# Nanobody mutations against a DUF4274 domain-containing protein

The target is a DUF4274 domain-containing protein from Planctomycetia.

Target sequence: MAISKKRQQEIIDLATPGVPPGTPEELWNDDAALTPLIRAADRKRNSWLASQTNPKELHLFAQNWHWDGGGGKPLQKLIANSHCDAGTMLHIFWYGCAEDYYFQYNTVKEIDWEHDREIFRLLRQIERKIVSADYATANIYFDPTPFVSMRDGRDEFARQIPELMYRPIGRKPRKK

Starting nanobody, the binder, numbered sequentially along its chain: EVQLVESGGGLVQAGGSLRLSCVASGIYVSIKLLAWYRQPPGNERDWVATILRRRTRYADSVKGRFTVSRDNAKNTLYLQMNSLEPEDTATYYCWDNDNNIWGQGTLVTVSS

Backbone model:
């Protein structure tokens, strides 16, 4: 059941946007040579996200996603995969800084930067999926508690986070 | 094989400053929720500060005095502690949420 170290590294590499790992150093400043390599890496990532069937591998991808470089669109593909666990969805919601977005914005129309619009759309889609139980499994543990810092000011949020999103999901590991 | 190693603790007089470091291996500090906790002598661990991406949060007792930051190139988390008070005396730990891994801690003693 454990993901091998080699496989873990392959997934971490897939979750790394930009210049692909192992690209020769002489190319690092050559935009013309890099553009097709980056596009090929993006296609490989998207194909993997669409075809992956192991919830734990999807979760490892989410845990290693580079938000600022990669944006929200690959994670939209991840949560659309029927094998994406609800624990992974809740992980993405909170690692996506949901409090910051919901505090500032009620609708995507209020957001100027496309990067932030992509993330807000992703967070809203996760919210809908969790609230409507649109997932096959909820076995991967995630506890939002360490991420919650603005709950006392909920009346000041432009958009309320549903109470269900604050609750732990999945099967708690047996470790201290 | 995730490891967190704290350093930079020591003895400091009240009103002084100290910077703690937490060197990570097996994870990237740039993408994880990481936190500082402290355990005063004879007491439970108390939350101090959290960093996730560009967002930072602080316990009320340290707001305005402590700053969490990171250096992605060195894969290191920092805690800058200013205007130290005797009540800040504790063993300070860094923590990785995803792996539930703690460092071994670094002792800070603030004398009056």
């Amino acid at each position: 059941m454990a993901i091998s170290k080699k496989r873990q590294q392959e997934i971490i590499d897939l979750a790394t946007p930009g210049v692909p790992p192992g690209t020769p150093e002489e190319l690092w400043n050559d935009d013309a040579a890099l553009t097709p390599l980056i596009r090929a890496a993006d296609r490989k990532r998207n194909s993997w996200l669409a075809s992956q069937t192991n919830p734990k591998e999807l979760h490892l991808f989410a845990q290693n996603w580079h938000w600022d470089g990669g944006g929200g669109k690959p994670l939209q593909k991840l949560i659309a995969n029927s094998h994406c666990d609800a624990g992974t969805m809740l992980h993405i919601f909170w690692y996506g800084c949901a409090e910051d977005y919901y505090f500032q914005y009620n609708t995507v129309k209020e957001i100027d930067w496309e990067h932030d619009r992509e993330i807000f759309r992703l967070l809203r889609q996760i919210e809908r999926k969790i609230v409507s139980a649109d997932y096959a499994t909820a076995n991967i543990y995630f506890d939002p508690t360490p991420f919650v810092s603005m709950r006392d000011g909920r009346d000041e949020f432009a958009r309320q986070i549903p109470e269900l999103m604050y609750r732990p999901i999945g099967r708690k590991p047996r470790k201290k | 094989e995730v490891q967190l190693v704290e350093s930079g603790g020591g003895l400091v007089q009240a009103g002084g400053s100290l910077r703690l470091s937490c060197v990570a291996s097996g994870i990237y500090v740039s993408i994880k929720l990481l936190a500082w906790y402290r355990q005063p002598p004879g007491n439970e661990r108390d939350w101090v500060a959290t960093i996730l991406r560009r967002r930072t949060r602080y316990a009320d007792s340290v707001k305005g005095r402590f700053t969490v930051s990171r250096d992605n190139a060195k894969n290191t988390l920092y805690l800058q502690m200013n205007s130290l008070e005797p009540e800040d005396t504790a063993t300070y730990y860094c923590w990785d949420n995803d792996n539930n891994i703690w460092g071994q801690g670094t002792l800070v003693t603030v004398s009056s």

All structures and binding outcomes here are computed predictions, not measurements.

## 1. Mutant R54Y

Is R54Y, in the binder's CDR2, predicted to be good or bad for binding?

Result: Neither. It fares about as well as the starting design, which is kept. R54 forms a salt bridge with target D68, whereas tyrosine only grazes target D100. Binder R55 also gains a contact with target C97. Either the salt bridge is worth little or the new contacts make up for it.

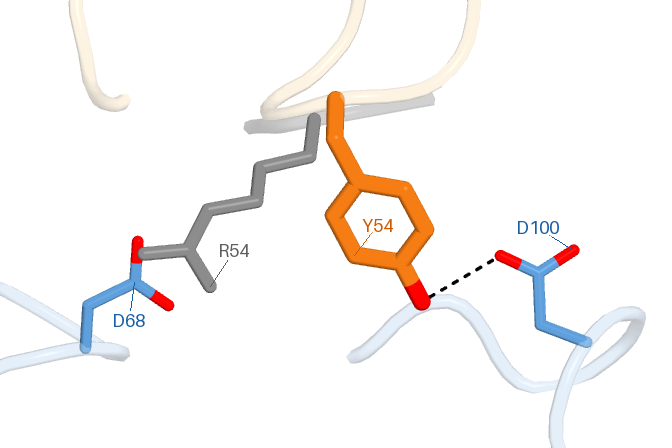
R54Y with target D68 and D100; in all close-ups the old side chain is gray, the new one orange and the target's residues blue. Each close-up shows one of several predicted models, with close polar atoms joined by dashes; the text counts only contacts that most of the models share.

## 2. Mutant L33F

How does L33F, in CDR1, compare with the starting design in predicted affinity?

Result: It outperforms it by a wide margin and becomes the best design so far. Leucine and phenylalanine both rest against target Y95, P146 and F147. Since the partners are unchanged, the gain probably comes from fit: a larger, flat ring can cover more of this patch of aromatic and proline rings.

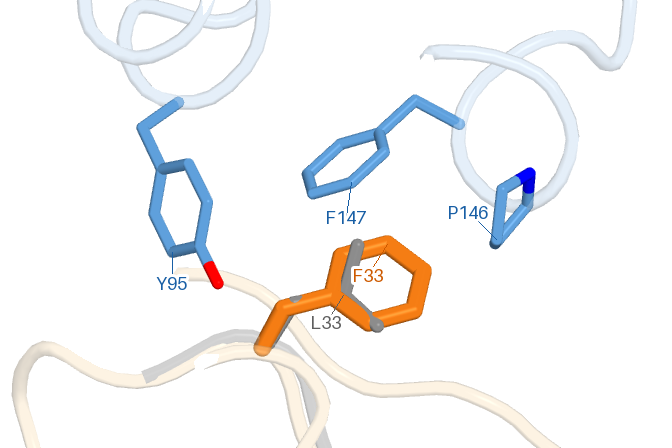
L33F with target Y95, P146 and F147.

## 3. Mutant N97G

True or false: N97G, in CDR3, is predicted to impair recognition of the target?

Result: True, and severely, so N97 stays. The asparagine hydrogen-bonds to target Y95 and lies against target F147. The glycine mutant cannot be placed on the target with confidence, so its contacts are unknown. Removing the side chain plausibly leaves a gap beside the aromatic patch and loosens the loop.

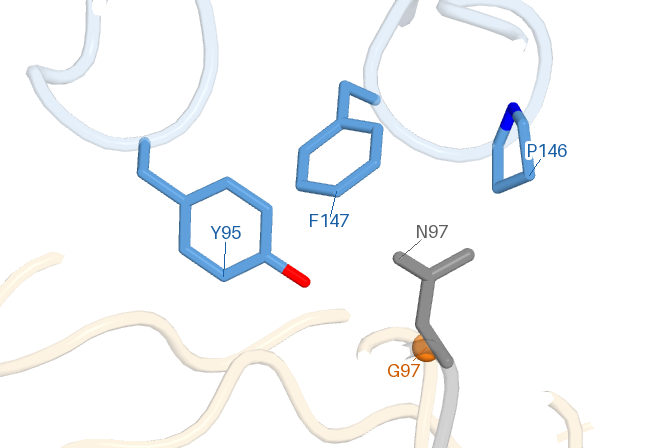
N97G with target Y95, P146 and F147.

## 4. Mutant R57L

Is R57L, in CDR2, expected to be affinity-enhancing, affinity-reducing or neutral?

Result: Strongly affinity-reducing, and it is dropped. Leucine sits against target S149 just as arginine does, and binder R55 picks up a contact with target E99. These contacts do not explain the loss. One possibility is that a branched, nonpolar side chain is poorly suited to the surface around this serine.

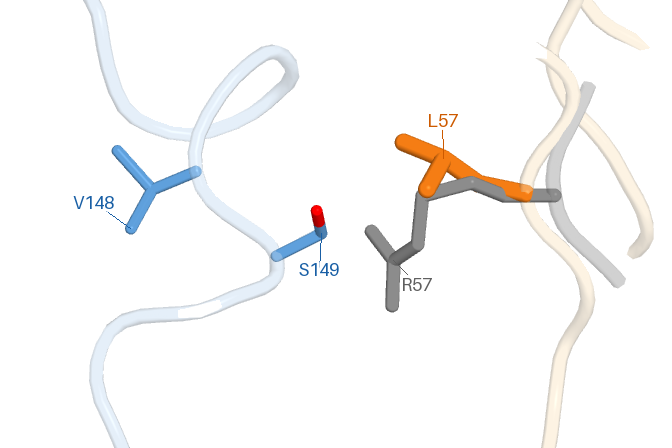
R57L with target V148 and S149.

## 5. Mutant L52H

Does L52H, in CDR2, improve the binder's predicted affinity?

Result: No, it drops sharply, and L52 is retained. Leucine nestles against target Y95, C97 and F147. Histidine still touches Y95 and adds a hydrogen bond to its backbone, but loses the other partners. Elsewhere, binder Y28 loses contact with target H66. The new hydrogen bond appears to be poor compensation for the lost hydrophobic packing.

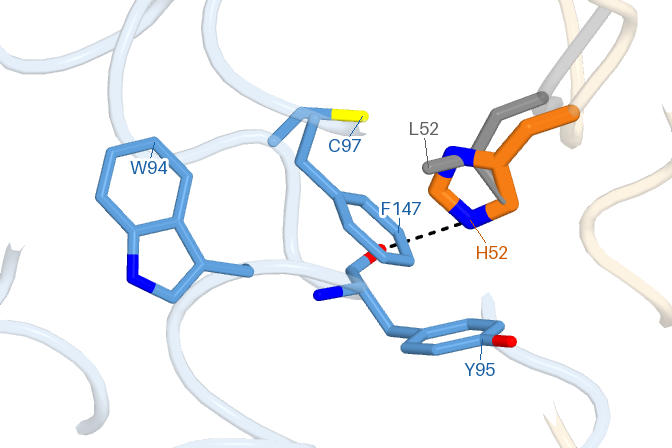
L52H with target W94, Y95, C97 and F147.

## 6. Mutant D98S

Is D98S, in CDR3, good or bad for modelled binding?

Result: Very bad, so D98 stays. The aspartate lies against target Q63, while the serine mutant yields no reliable model of the complex. Serine is shorter and uncharged, so the reach or charge of aspartate may matter, although that contact alone hardly explains so large a loss.

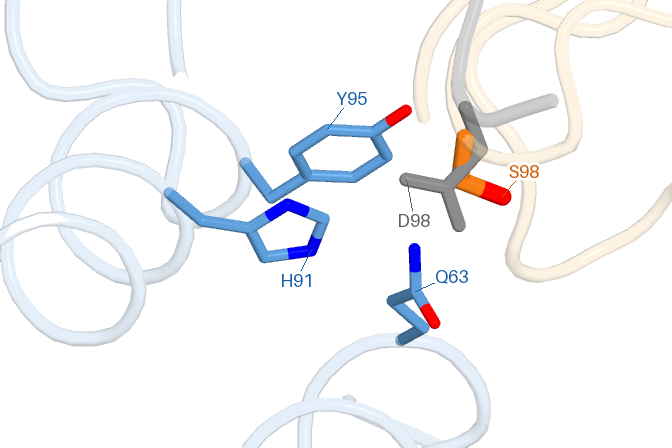
D98S with target Q63, H91 and Y95.

## 7. Mutant R57S

How does the predicted affinity of R57S compare with that of the best design so far?

Result: It matches it closely, and R57 is kept. Arginine rests on target S149, which serine only brushes. Neither a positive charge nor close packing seems essential here. Alongside R57L, this suggests that the position accepts polar side chains of very different sizes more readily than a bulky nonpolar one.

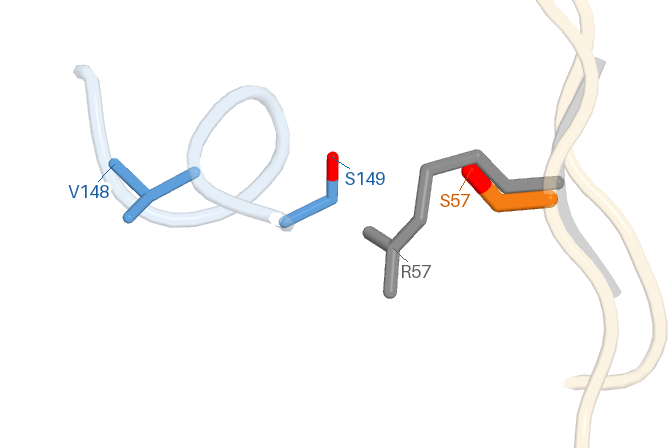
R57S with target V148 and S149.

## 8. Mutant N97Y

True or false: N97Y is expected to impair recognition of the target?

Result: False. Predicted recognition improves, and the best design so far is now L33F+N97Y. Tyrosine gives up asparagine's hydrogen bond to target Y95 but keeps the contact with target F147. It also reaches target F142 and P146 and hydrogen-bonds to the backbone of target D143. Taken with N97G, this suggests that the site rewards a side chain that fills it, with the ring covering nonpolar surface and the hydroxyl offering a polar anchor.

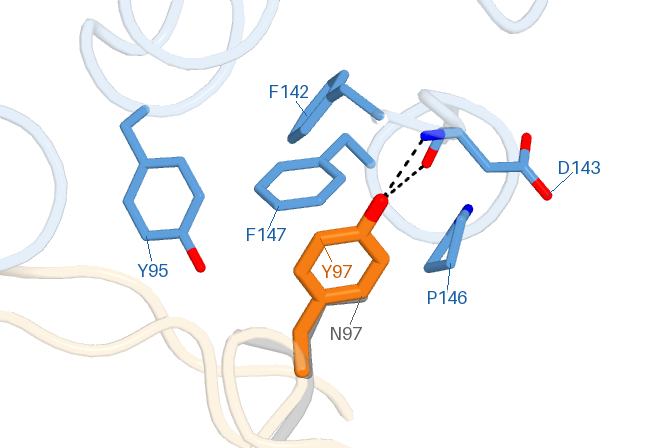
N97Y with target Y95, F142, D143, P146 and F147.

## 9. Mutant R53T

Is R53T, in CDR2, predicted to enhance affinity, reduce it or leave it unchanged?

Result: It reduces it greatly and is not carried forward. R53 lies against target W67, forms a salt bridge with target D68 and hydrogen-bonds to the backbone of target Y95. Threonine loses all of this and makes only glancing contact with target C97. It is probably too short to replace an arginine that uses both its long chain and its charged tip.

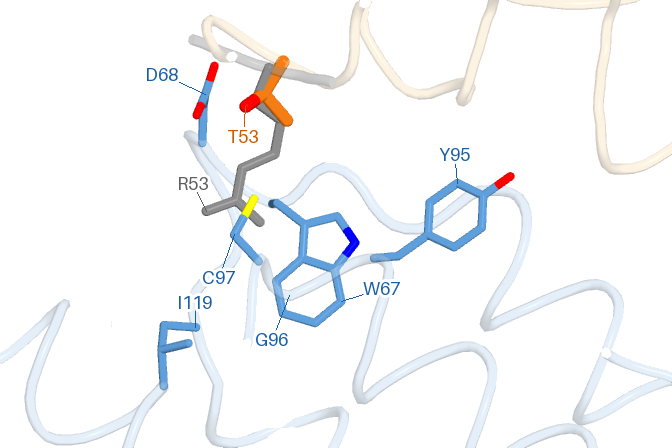
R53T with target W67, D68, Y95, G96, C97 and I119.

## 10. Mutant I31Q

Does I31Q, in CDR1, raise the computed affinity?

Result: No, it falls steeply, so I31 remains. Both side chains contact target N64 and H66. In the mutant, however, binder R55 loses a salt bridge with target E99 and a hydrogen bond to target S149. Replacing compact, branched isoleucine with flexible, polar glutamine may shift how the binder sits, with effects beyond the mutated position.

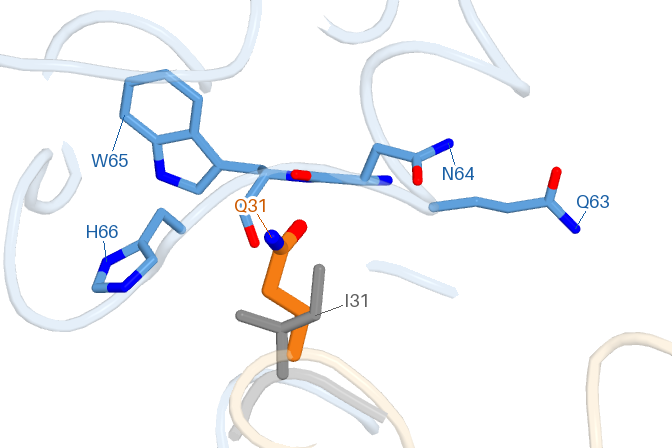
I31Q with target Q63, N64, W65 and H66.

## 11. Mutant R54D

Is R54D expected to be good or bad for binding?

Result: Good, and the best design so far becomes L33F+N97Y+R54D. In this background, neither arginine nor aspartate keeps a persistent contact with the target, so direct contacts do not explain the gain. Aspartate might ease charge repulsion between binder R53 and R55 or favor the loop's turn. The neutral outcome of R54Y also suggests that this arginine is dispensable.

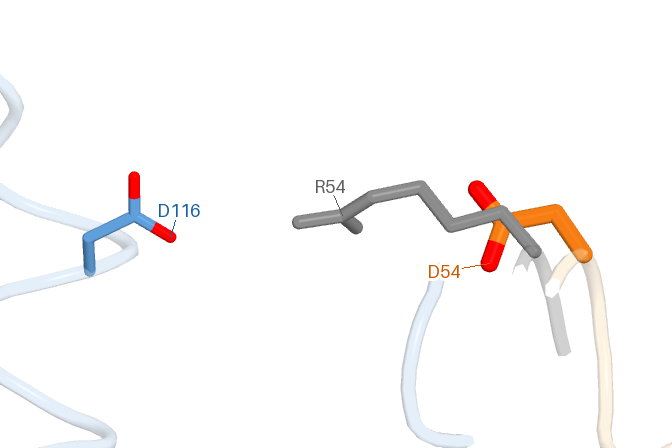
R54D with target D116.

## 12. Mutant D98P

How does D98P measure up to the best design so far in predicted affinity?

Result: It falls far short and is set aside. In this design, D98 touches target Q63 and also hydrogen-bonds to target Y95. With proline, the position of the binder on the target becomes uncertain. A proline side chain cannot make that hydrogen bond, and it restricts the backbone. Since serine also fares badly, the likelier common cause is loss of the aspartate itself.

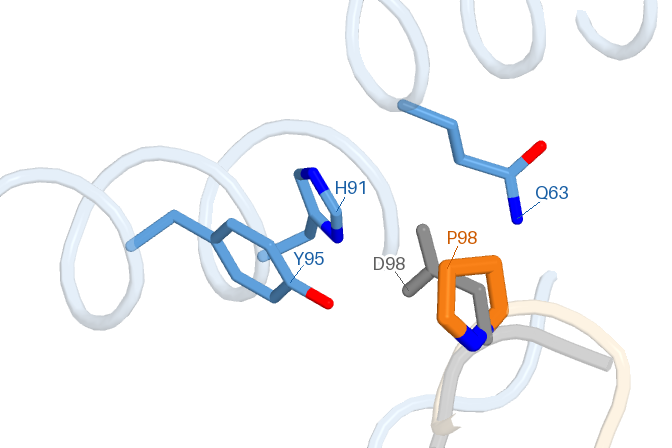
D98P with target Q63, H91 and Y95.

## 13. Mutant R53L

True or false: R53L impairs modelled recognition of the target?

Result: True, so R53 stays. Here arginine contacts target W67 and hydrogen-bonds to the backbone of target Y95. Leucine preserves the W67 contact but loses the hydrogen bond. The setback is milder than with R53T, though the backgrounds differ. This suggests that packing against the tryptophan supplies part of arginine's value and polar bonding supplies more on top.

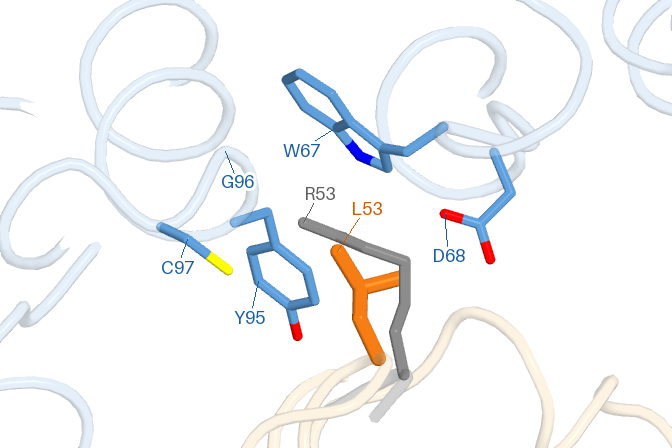
R53L with target W67, D68, Y95, G96 and C97.

## 14. Mutant L52I

Should L52I be classed, by prediction, as affinity-enhancing, affinity-reducing or neutral?

Result: Affinity-reducing, so L52 is kept. Leucine touches target Y95 and F147, while isoleucine reaches only Y95. Binder R53 moves its hydrogen bond from the backbone of target Y95 to that of G96 and gains contact with target C97. Binder R57 gains a salt bridge with target D100. These additions evidently do not compensate. Both L52I and L52H lose F147, which suggests that leucine's shape matters for reaching that ring.

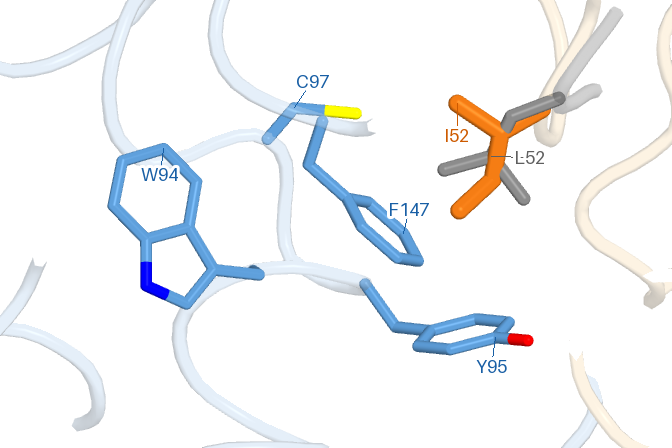
L52I with target W94, Y95, C97 and F147.

## 15. Mutant W95V

Does W95V, in the binder's CDR3, improve predicted affinity?

Result: No, it drops a long way, and W95 is retained. The tryptophan lies against target P146, a favorable pairing of aromatic ring and proline. No dependable bound arrangement emerges for the valine mutant. The much smaller side chain probably cannot cover the proline, and it may also give neighboring binder residues less support.

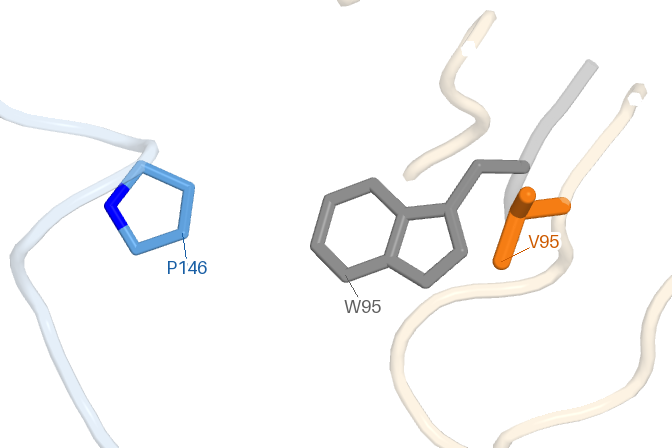
W95V with target P146.

## 16. Mutant K32L

Is K32L, in CDR1, good or bad for computed binding?

Result: Very bad, so K32 stays. Lysine hydrogen-bonds to the backbone of target Q63, whereas the leucine mutant's binding mode is unresolved. Leucine is shorter and has no side-chain donor, so it may remove a polar anchor that helps position CDR1.

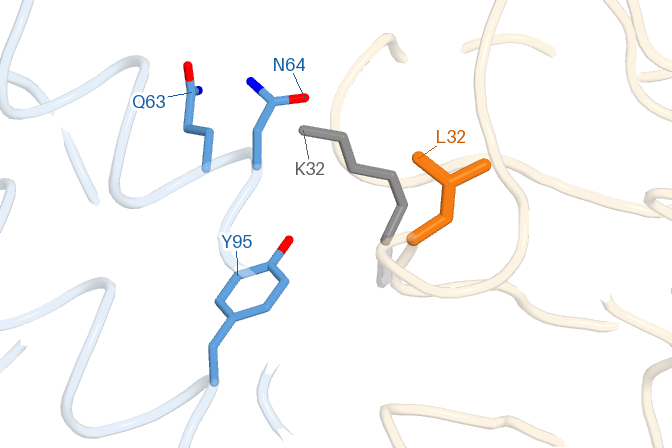
K32L with target Q63, N64 and Y95.

## What this target wants from a binder

The best design overall is L33F+R54D+N97Y. It is predicted to bind far better than the starting nanobody, and its interface is modelled with confidence.

Final sequence: EVQLVESGGGLVQAGGSLRLSCVASGIYVSIKFLAWYRQPPGNERDWVATILRDRTRYADSVKGRFTVSRDNAKNTLYLQMNSLEPEDTATYYCWDYDNNIWGQGTLVTVSS

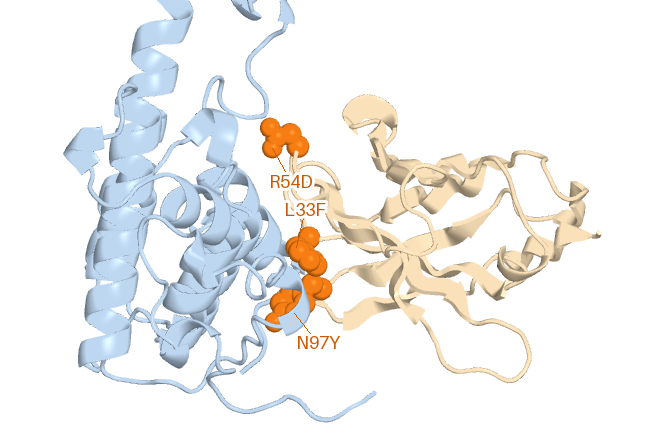
The final complex, with the target pale blue, the binder pale orange and the side chains changed by L33F, R54D and N97Y as orange spheres.

The predictions favor close coverage of the target patch formed by Y95, F142, P146 and F147. On the binder, that means aromatic side chains at 33, 95 and 97, and leucine at 52. Nearby, branched, nonpolar I31 is preferred to glutamine against target N64 and H66.

Around this core, they favor polar residues with the reach to make specific bonds: binder K32 to the backbone of target Q63, binder R53 to the backbone of target Y95 while lying against W67, and binder D98 to target Y95. Binder R55 forms a salt bridge with target D100, but no mutant tests its importance. Aspartate is favored at binder position 54, and either arginine or serine suits 57.

The predictions argue against shrinking binder residues 53, 95 or 97, reshaping L52, replacing D98 with serine or proline, and putting leucine at 32 or 57. An added hydrogen bond or salt bridge is not expected to be enough when packing against target F147 is lost.